# Side-chain chemistry at a minibinder interface with SCO1

The site considered here, on the SCO1 protein of Betaproteobacteria, poses a problem of mixed chemistry. Aliphatic and aromatic side chains lie beside hydroxyl and charged groups, so a binder must cover nonpolar surface while compensating any polar groups that it removes from water.

The target sequence is: MLSVTRTFLLSAIALATLAACQPKEEAKEASSAPAASAAPAASGESTAKAQARGTDMRKEDIGGDFTLTDGDGKPFSLSDLKGKVVILSFGYTHCPDVCPTELLTYSDTLKQLGDQAKDVKVVFVSIDPERDTPEVIGKYAKQFNPDFIGLTATGDQSLPVIKQQYRVVSAKVNQKEDSENYLVDHSSGAYLIDKNGEVAIFSPYGSEPETIAADVKTLL

The starting design, a helical minibinder of 65 residues, is: DIEIFEMIFLNIYRFFKENPEKADRYRREYRFLKRRKEEYRKEAGDDPEKREFLELIEDFLRRYR

Co-folded model of the target and the binder:
């Protein structure tokens, strides 16, 4: 009879729900969390300007030279900047939040460096070359600081190879498939590249200008 | 380049409309837009479309002070 089978299913569901949902996550997390008292700022909340410095990347097999296209439509290689410290960031012009924050932070970093900023370059590489033409990416970078360099892939230049060299992850996030109205989830933060063209420090998203300037100064 | 700035503003504006609870995190963007608005005012002159856009910038800055 359908009714008897229905009654057994309700009993089995009640048992499974009771065993799975309640006891392990709420009771252990909410009532006995020692972090609530001792270290509410375990991550990133330090005194005044004493943010955690960037990560030393010198022992990692990361980075390398590349050639992309600048805002004037000319080939531009990372190695053209040897002798300078480079703040290298990846993003795109349709990025509404992370990219403006980072680029404004790097502009403030250059201001804090004062005269030493002459030995520092900020390079912004597009991960969305389909929409970011050379002219667009170049002009975009310069809105945040006139000395910024915007680069994008054109022709046979290989963005996927560069992303692999720098371990950059990116993926389109579409509300509608095949739409030109899409976002790109991507890695954030900056690679601080020494005067020999080697990746030395990774500066995470959310680093303050004075923290980044301190890291840059170690490479000057 | 006035058109690139308009694009940057519209991207930020749209983000804050969709995520109003995050507005406090973007104080650098607020200061940048406030500063760049003064240049935009001069660039707009008497152009009615640019002056309407300027009003949108000013409304945004009042809302997210």
């Amino acid at each position: 009879m359908l009714s008897v089978t229905r009654t057994f299913l309700l009993s089995a569901i009640a048992l499974a729900t009771l065993a799975a949902c309640q006891p392990k996550e709420e009771a252990k997390e909410a009532s006995s969390a020692p972090a609530a008292s001792a270290a509410p700022a375990a991550s990133g909340e330090s005194t005044a300007k004493a943010q955690a410095r960037g990560t030393d990347m010198r022992k990692e097999d990361i980075g390398g030279d590349f050639t992309l296209t600048d805002g004037d439509g000319k080939p531009f290689s990372l190695s053209d900047l040897k002798g300078k410290v480079v703040i290298l960031s990846f993003g795109y012009t349709h990025c509404p939040d992370v990219c403006p924050t980072e680029l404004l932070t790097y502009s403030d970093t250059l201001k804090q460096l004062g005269d030493q900023a002459k030995d520092v370059k900020v390079v912004f590489v597009s991960i969305d070359p389909e929409r970011d033409t050379p002219e667009v990416i170049g002009k975009y970078a310069k809105q945040f600081n006139p000395d910024f360099i915007g680069l994008t892939a054109t022709g046979d230049q290989s963005l996927p190879v560069i992303k692999q060299q720098y371990r950059v992850v990116s993926a389109k996030v579409n509300q509608k498939e095949d739409s030109e109205n899409y976002l790109v989830d991507h890695s954030s933060g900056a690679y601080l590249i020494d005067k020999n063209g080697e990746v030395a420090i990774f500066s995470p998203y959310g680093s303050e200008p004075e923290t980044i300037a301190a890291d840059v100064k170690t490479l000057l | 380049d006035i058109e690139i700035f308009e694009m940057i503003f519209l991207n930020i504006y749209r983000f804050f409309k969709e995520n109003p609870e995050k507005a406090d995190r973007y104080r650098r963007e607020y200061r940048f837009l406030k500063r760049r608005k003064e240049e935009y005012r001069k660039e707009a002159g008497d152009d009615p479309e640019k002056r309407e856009f300027l009003e949108l910038i000013e409304d945004f800055l009042r809302r997210y002070r």

All structures, and all judgements of whether a swap strengthens, weakens or preserves binding, are computed rather than measured.

Initially, binder helix 1 runs from target Lys139, Tyr140, Gln143 and Phe144 to the loop bearing Thr93, Pro96 and Asp97. Helix 2 crosses target Pro100, Thr101 and Leu104 and reaches Asp108 and Glu208. Each mutant is made from, and compared with, the best design so far, called the current lead.

## 1. R28W

Binder Arg28, on helix 2, lies against target Leu104 and Pro209 and forms salt bridges with Asp108 and Glu208. With tryptophan in its place, the mutant is predicted to bind more weakly than the starting design, which remains the current lead.

The indole touches target Thr101, Leu104, Asp108 and Pro209 but cannot pair with a charge. Binder Arg31 takes up a salt bridge to target Asp108, apparently without making good the loss.

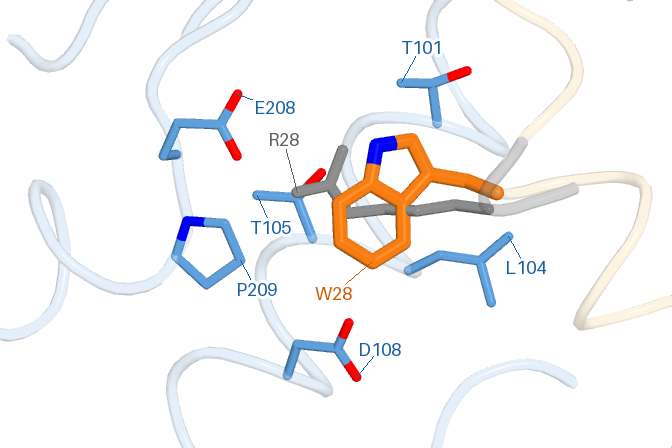
R28W near target Asp108, Glu208 and Pro209, with the old side chain in gray, the new one in orange and target residues in blue. Throughout, dashed lines are the polar contacts of just the one model drawn; some don't hold up in repeat predictions, and the text doesn't count them.

## 2. Y26M and E29V

On helix 2, binder Tyr26 rests on target Asp97, while binder Glu29 contacts target Pro100, Thr101 and Leu104 and hydrogen-bonds to the Thr101 side chain and backbone. Together, the swaps are predicted to make a better binder, and both are carried forward.

Met26 has no stable contact at this stage, and Val29 sits on target Pro100 and Thr101. The binder shifts, bringing its Ile4 to target Val136 and its Asn11 from target Pro96 to His94, while its Met7 leaves target Tyr140. Valine may avoid the cost of partly burying a carboxylate, although neither swap is tested alone.

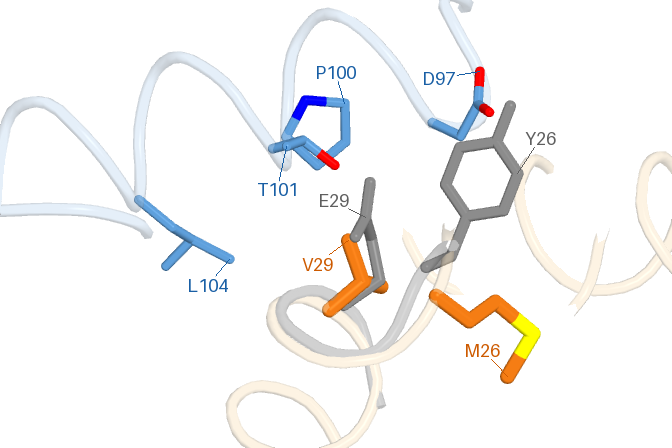
E29V and Y26M beside target Asp97, Pro100, Thr101 and Leu104, with the old binder laid onto the new pose.

## 3. R25L

Binder Arg25, on helix 2, makes no lasting contact with the target. With leucine here, the computed interface is far worse than that of the current lead, and the swap is dropped.

Leucine finds no partner either, but the pose moves. Binder Arg28 cedes its salt bridge with target Asp108 to binder Arg31, and binder Val29 leaves target Pro100. Arg25 may therefore matter indirectly, perhaps through its charge near an acidic surface.

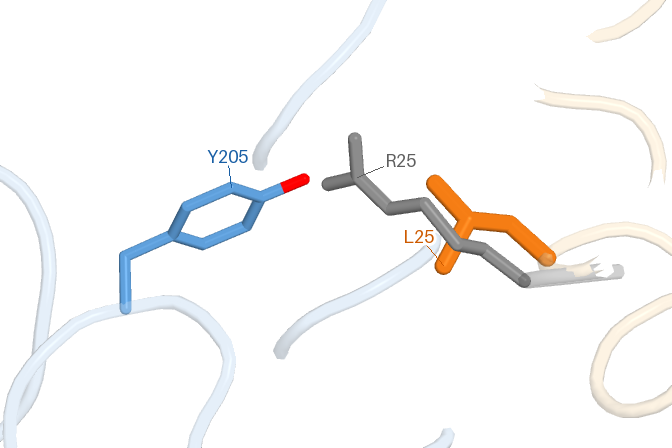
R25L and target Tyr205, with the old binder superimposed on the new pose.

## 4. R14I and L56F

Neither binder Arg14, on helix 1, nor Leu56, on helix 3, consistently touches the target. The double mutant is expected to bind much more loosely, so the current lead stands.

In a shifted pose, Ile14 meets target Ala20 and binder Asn11 regains target Pro96, while Phe56 stays off the interface. These contacts do not explain the loss. Removing a charge or disturbing the binder's own packing could be responsible.

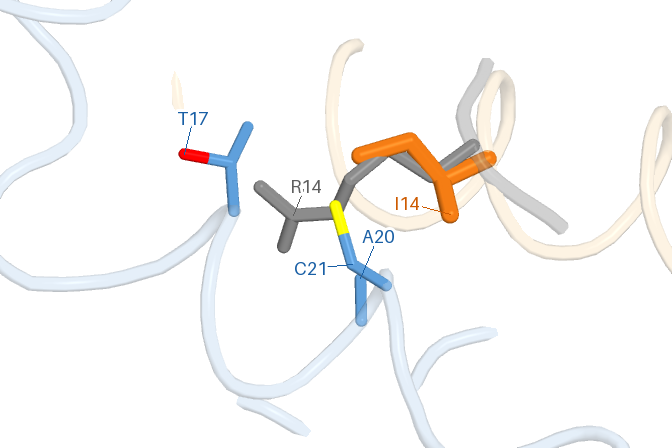
R14I near target Thr17, Ala20 and Cys21, with the old binder laid onto the new pose.

## 5. K17R and V29T

Binder Lys17, on helix 1, has no regular target partner, whereas Val29 covers target Pro100 and Thr101. In the model, this mutant performs worse than the current lead and is set aside.

Arg17 remains unengaged, and Thr29 exchanges valine's packing for a hydrogen bond to target Thr101. The pose shifts, returning binder Met7 to target Tyr140. Threonine resembles valine in shape, so the loss may reflect the cost of desolvating its hydroxyl, though K17R could contribute.

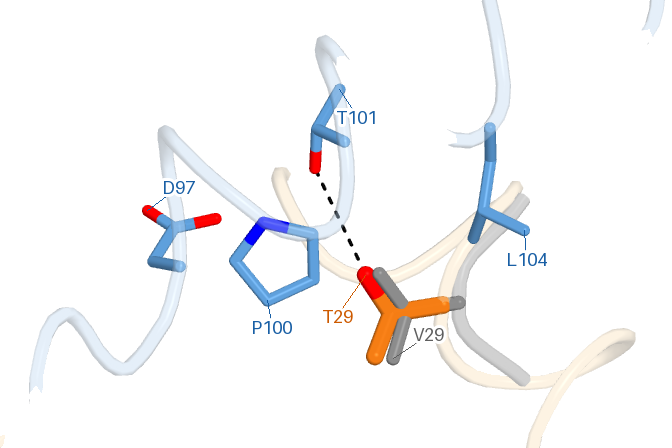
V29T among target Asp97, Pro100, Thr101 and Leu104.

## 6. L10T and K34L

Binder Leu10, on helix 1, and Lys34, on helix 2, both lack persistent target contacts. By prediction, the mutant looks neither better nor worse than the current lead, which is retained.

Neither new side chain engages the target, although the binder moves and its Asn11 touches target Pro96. Both positions seem tolerant of these changes in polarity, unless opposing effects cancel.

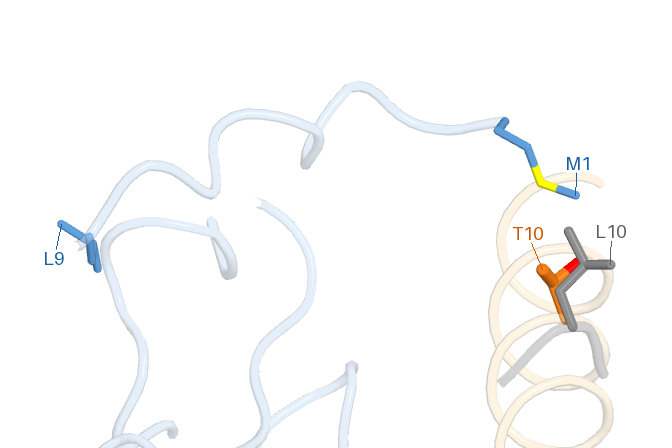
L10T with target Met1 and Leu9.

## 7. R28W with Met26 and Val29 present

In the current lead, binder Arg28 touches target Leu104, hydrogen-bonds to Thr105 and pairs with Asp108 and Glu208. On this background, the tryptophan mutant is predicted to bind far more weakly and is not kept.

The pose changes, leaving Trp28 against target Thr101 alone. As before, aromatic bulk seems a poor substitute for a positive charge beside the target's carboxylates.

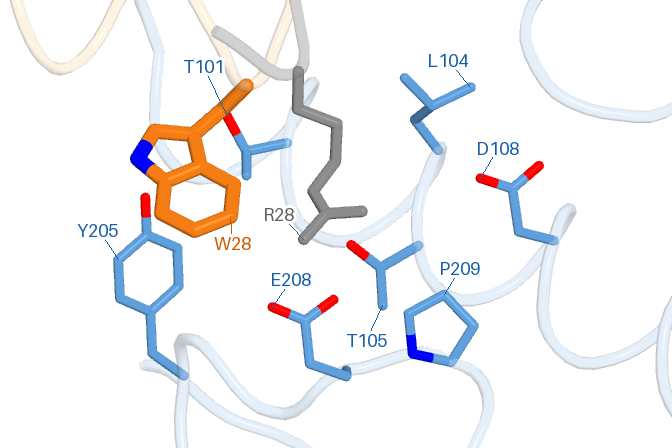
R28W among target Thr101, Leu104, Thr105, Asp108 and Glu208.

## 8. F32W

Binder Phe32, on helix 2, lies against target Leu104 and Phe144. The swap to tryptophan is predicted to improve binding, and this mutant becomes the current lead.

Trp32 keeps both partners and also reaches target Gln143. As the pose adjusts, binder Val29 gains target Leu104 and binder Asn11 gains target Pro96. The larger ring probably covers this largely nonpolar patch more completely, with no salt bridge to sacrifice.

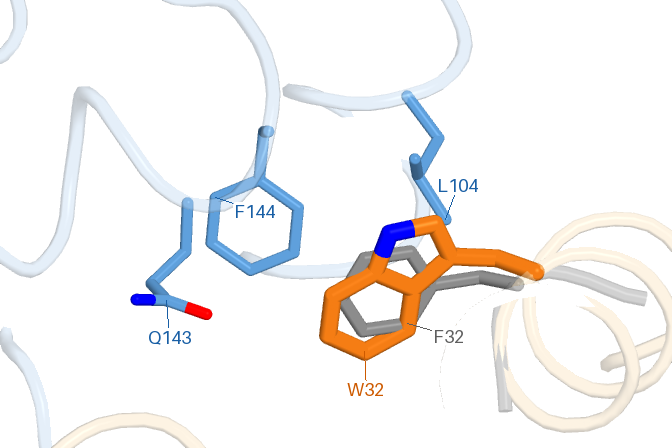
F32W beside target Leu104, Gln143 and Phe144.

## 9. F15Y and V29M

Binder Phe15, on helix 1, contacts target Ala20, Pro96 and Asp97, and binder Val29 contacts target Pro100, Thr101 and Leu104. The mutant's modelled interface is worse than that of the current lead, so neither swap is adopted.

Tyr15 loses target Ala20, Met29 loses target Thr101, and the shifted binder withdraws its Met26 from target Asp97. A long, flexible methionine may fit position 29 less well than compact valine, but this mutant alone cannot separate the swaps.

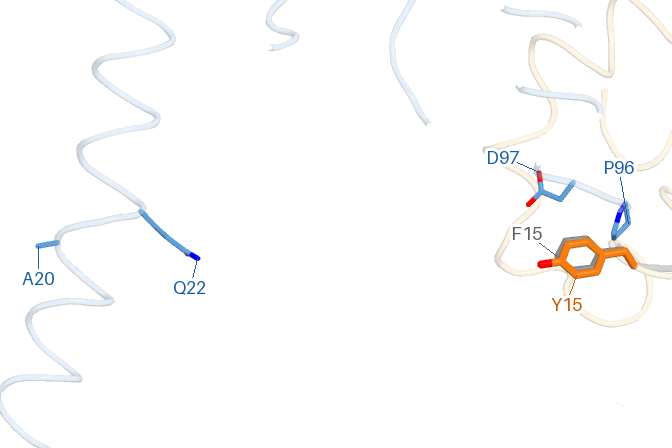
F15Y near target Ala20, Gln22, Pro96 and Asp97.

## 10. R28Y

Binder Arg28 now lies along target Leu104 and Pro209, retaining its hydrogen bond to Thr105 and its salt bridges to Asp108 and Glu208. The tyrosine mutant is expected to hold the target more loosely and is discarded.

Tyr28 touches only target Thr101 and Pro209. In the altered pose, binder Asn11, Met26 and Val29 lose target Pro96, Asp97 and Thr101, respectively, although binder Arg25 pairs with target Asp97. A neutral phenol apparently cannot replace the guanidinium group, despite being able to donate a hydrogen bond.

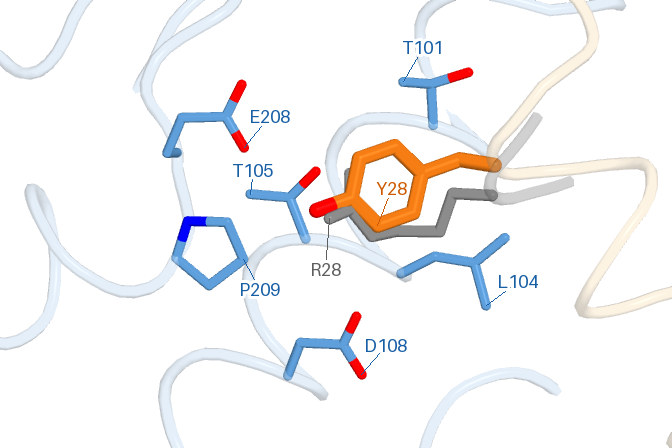
R28Y among target Thr101, Asp108, Glu208 and Pro209.

## 11. I4N and R28N

Binder Ile4, on helix 1, nestles among target Val136, Lys139, Tyr140 and Gln143, while binder Arg28 maintains its network around target Asp108 and Glu208. With asparagine at both positions, the mutant looks like a far poorer binder in the prediction, and the current lead stands.

No reliable pose emerges, so new contacts cannot be described. Short, neutral amides plausibly sacrifice both hydrophobic packing and charge pairing, in unknown proportions.

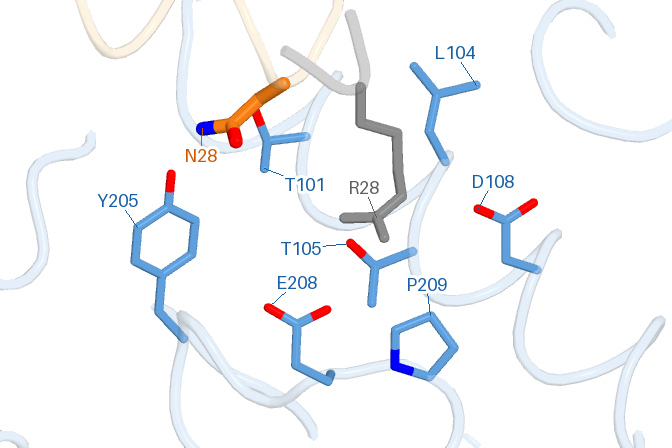
R28N near target Thr105, Asp108 and Glu208, with the mutant laid onto the earlier design's pose.

## 12. F15Y

Binder Phe15, which touches target Ala20, Pro96 and Asp97, is now swapped alone. The mutant and the current lead are predicted to bind about equally, and phenylalanine stays.

Tyr15 keeps target Pro96 and Asp97, loses Ala20 and adds a hydrogen bond to Asp97. That bond may only repay the cost of displacing water. The result also points to V29M as the likely liability in mutant 9.

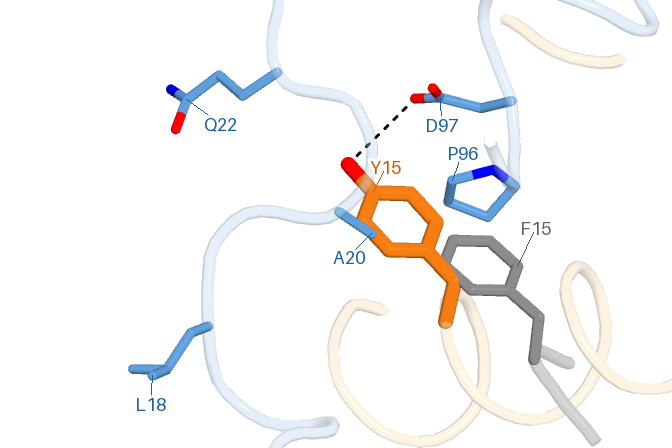
F15Y with target Leu18, Ala20, Gln22, Pro96 and Asp97.

## 13. F16L and D59E

Binder Phe16, on helix 1, and Asp59, on helix 3, have no sustained contact with the target. The pair of swaps is predicted to yield a better binder, and both enter the current lead.

Neither new residue engages the target, and the only gain is that binder Arg28 now also packs against target Thr105. The contacts thus explain little. Leucine and glutamate generally favor helices more than the residues they replace, so a steadier fold is possible, but neither swap can be credited separately.

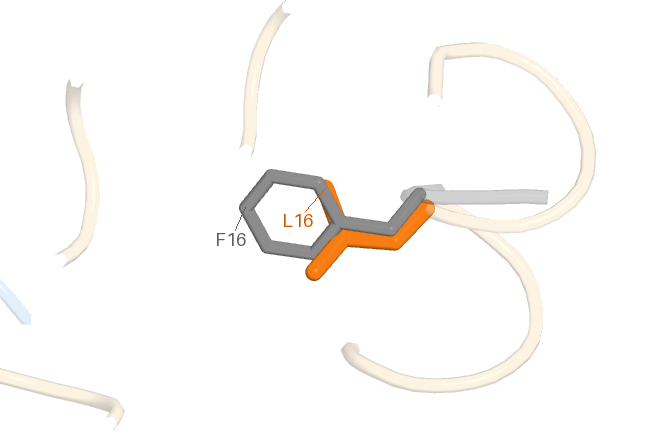
F16L on the binder, with no target residue close enough to be drawn.

## 14. M26Q

Binder Met26, on helix 2, has by now settled against target Asp97. With glutamine there, the computed interface is worse than that of the current lead, so methionine is kept.

Gln26 hydrogen-bonds to target Asp97, but the pose shifts and binder Val29 loses target Thr101. The new bond seems insufficient to offset the lost packing.

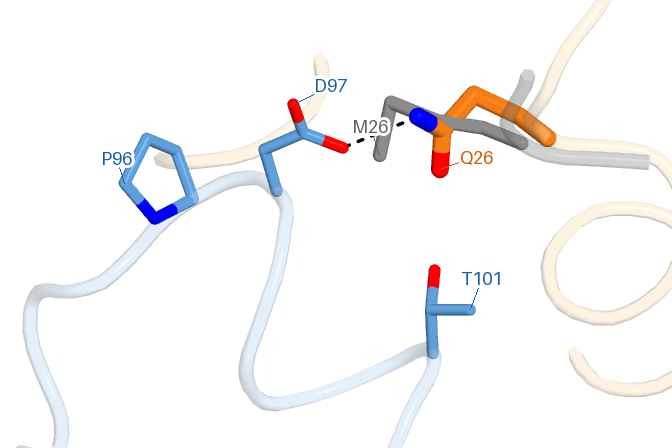
M26Q beside target Pro96, Asp97 and Thr101.

## 15. I4Y and R28L

Binder Ile4 contacts target Val136, Lys139, Tyr140 and Gln143, and binder Arg28 engages target Leu104, Thr105, Asp108, Glu208 and Pro209. This mutant is expected to bind less tightly than the current lead and is not retained.

Tyr4 loses target Tyr140, and Leu28 keeps only target Leu104. Binder Met7 and Val29 lose target Thr93 and Thr101, respectively. Binder Arg31 pairs with target Asp108, and binder Arg36 hydrogen-bonds to the backbone of target Gln143, but these gains apparently fall short. Either swap could account for the decline.

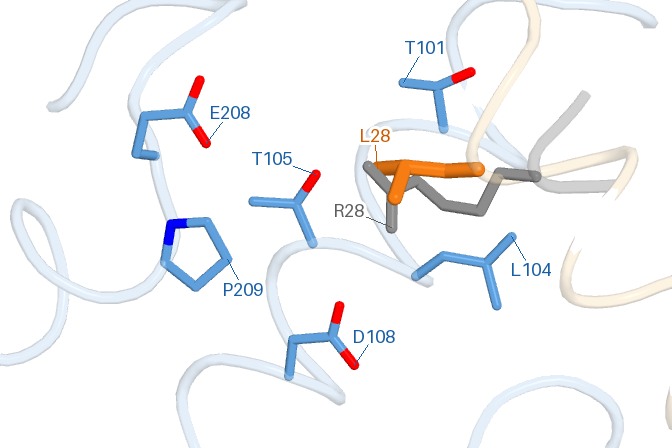
R28L among target Leu104, Thr105, Asp108 and Glu208.

## 16. I4L and R25L

Binder Ile4 still sits among target Val136, Lys139, Tyr140 and Gln143, while binder Arg25 only grazes target Thr101. In the model, the double leucine mutant performs far worse than the current lead, which is unchanged.

Leu4 retains only target Lys139 and Tyr140, and Leu25 has no stable partner. Binder Ile8 leaves target Phe144, and binder Arg36 loses its hydrogen bond to target Gln143. Altered branching at position 4 may spoil the fit, but R25L alone carries a large predicted penalty in mutant 3 and could explain much of this one.

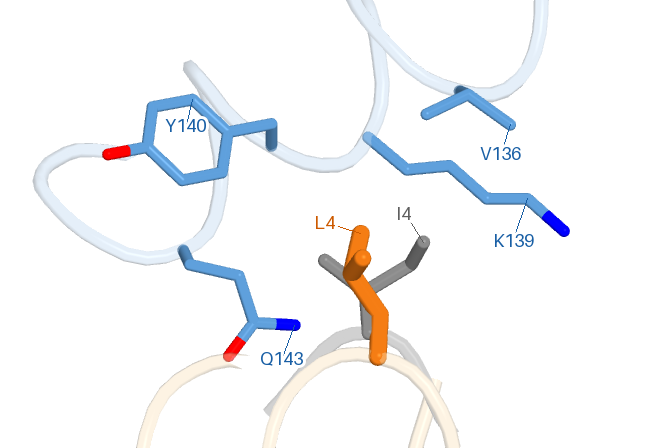
I4L beside target Val136, Lys139, Tyr140 and Gln143.

## The resulting design and the preferences of the site

The best design is mutant 13, which carries F16L, Y26M, E29V, F32W and D59E. It is predicted to bind far better than the starting design, and its interface is modelled with confidence.

Its sequence is: DIEIFEMIFLNIYRFLKENPEKADRMRRVYRWLKRRKEEYRKEAGDDPEKREFLELIEEFLRRYR

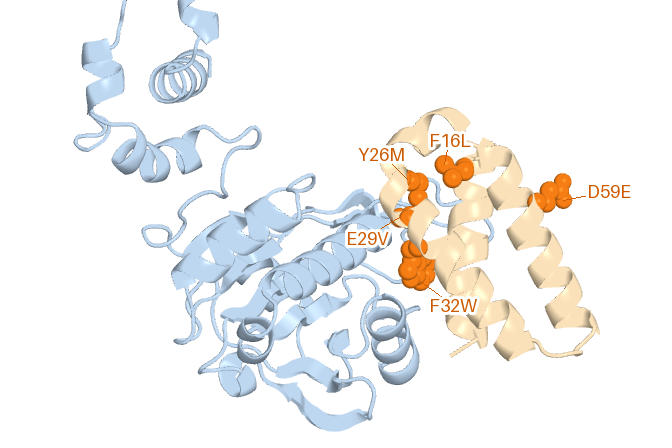
The whole final complex, with the target in pale blue, the binder in pale orange and side chains that differ from the start as orange spheres.

On binder helix 2, the predictions favor arginine at position 28, where it pairs with target Asp108 and Glu208 and hydrogen-bonds to Thr105. Beside it, they favor nonpolar coverage: compact valine at 29 over target Pro100, Thr101 and Leu104, and tryptophan at 32 across target Leu104, Gln143 and Phe144. Methionine is preferred to glutamine at 26, and binder Arg36 adds a hydrogen bond to target Gln143.

On helix 1, the predictions support isoleucine at position 4 against target Val136 and Tyr140, although it is only ever swapped alongside another residue. Position 15 accepts phenylalanine or tyrosine over target Pro96 and Asp97. Binder Asp1 pairs with target Lys139, binder Ile8 covers target Tyr140 and Phe144, and binder Met7 and Asn11 meet the target loop at Thr93, but alternatives at these positions are untested.

The predictions disfavor neutral replacements for binder Arg28 and, less directly, polar or longer side chains at position 29. They give no reason to trade packing for an extra hydrogen bond. They also caution against treating residues with little target contact as free to change: Arg25 is best kept, R14I with L56F is best avoided, and Leu16 with Glu59 is favored as a pair.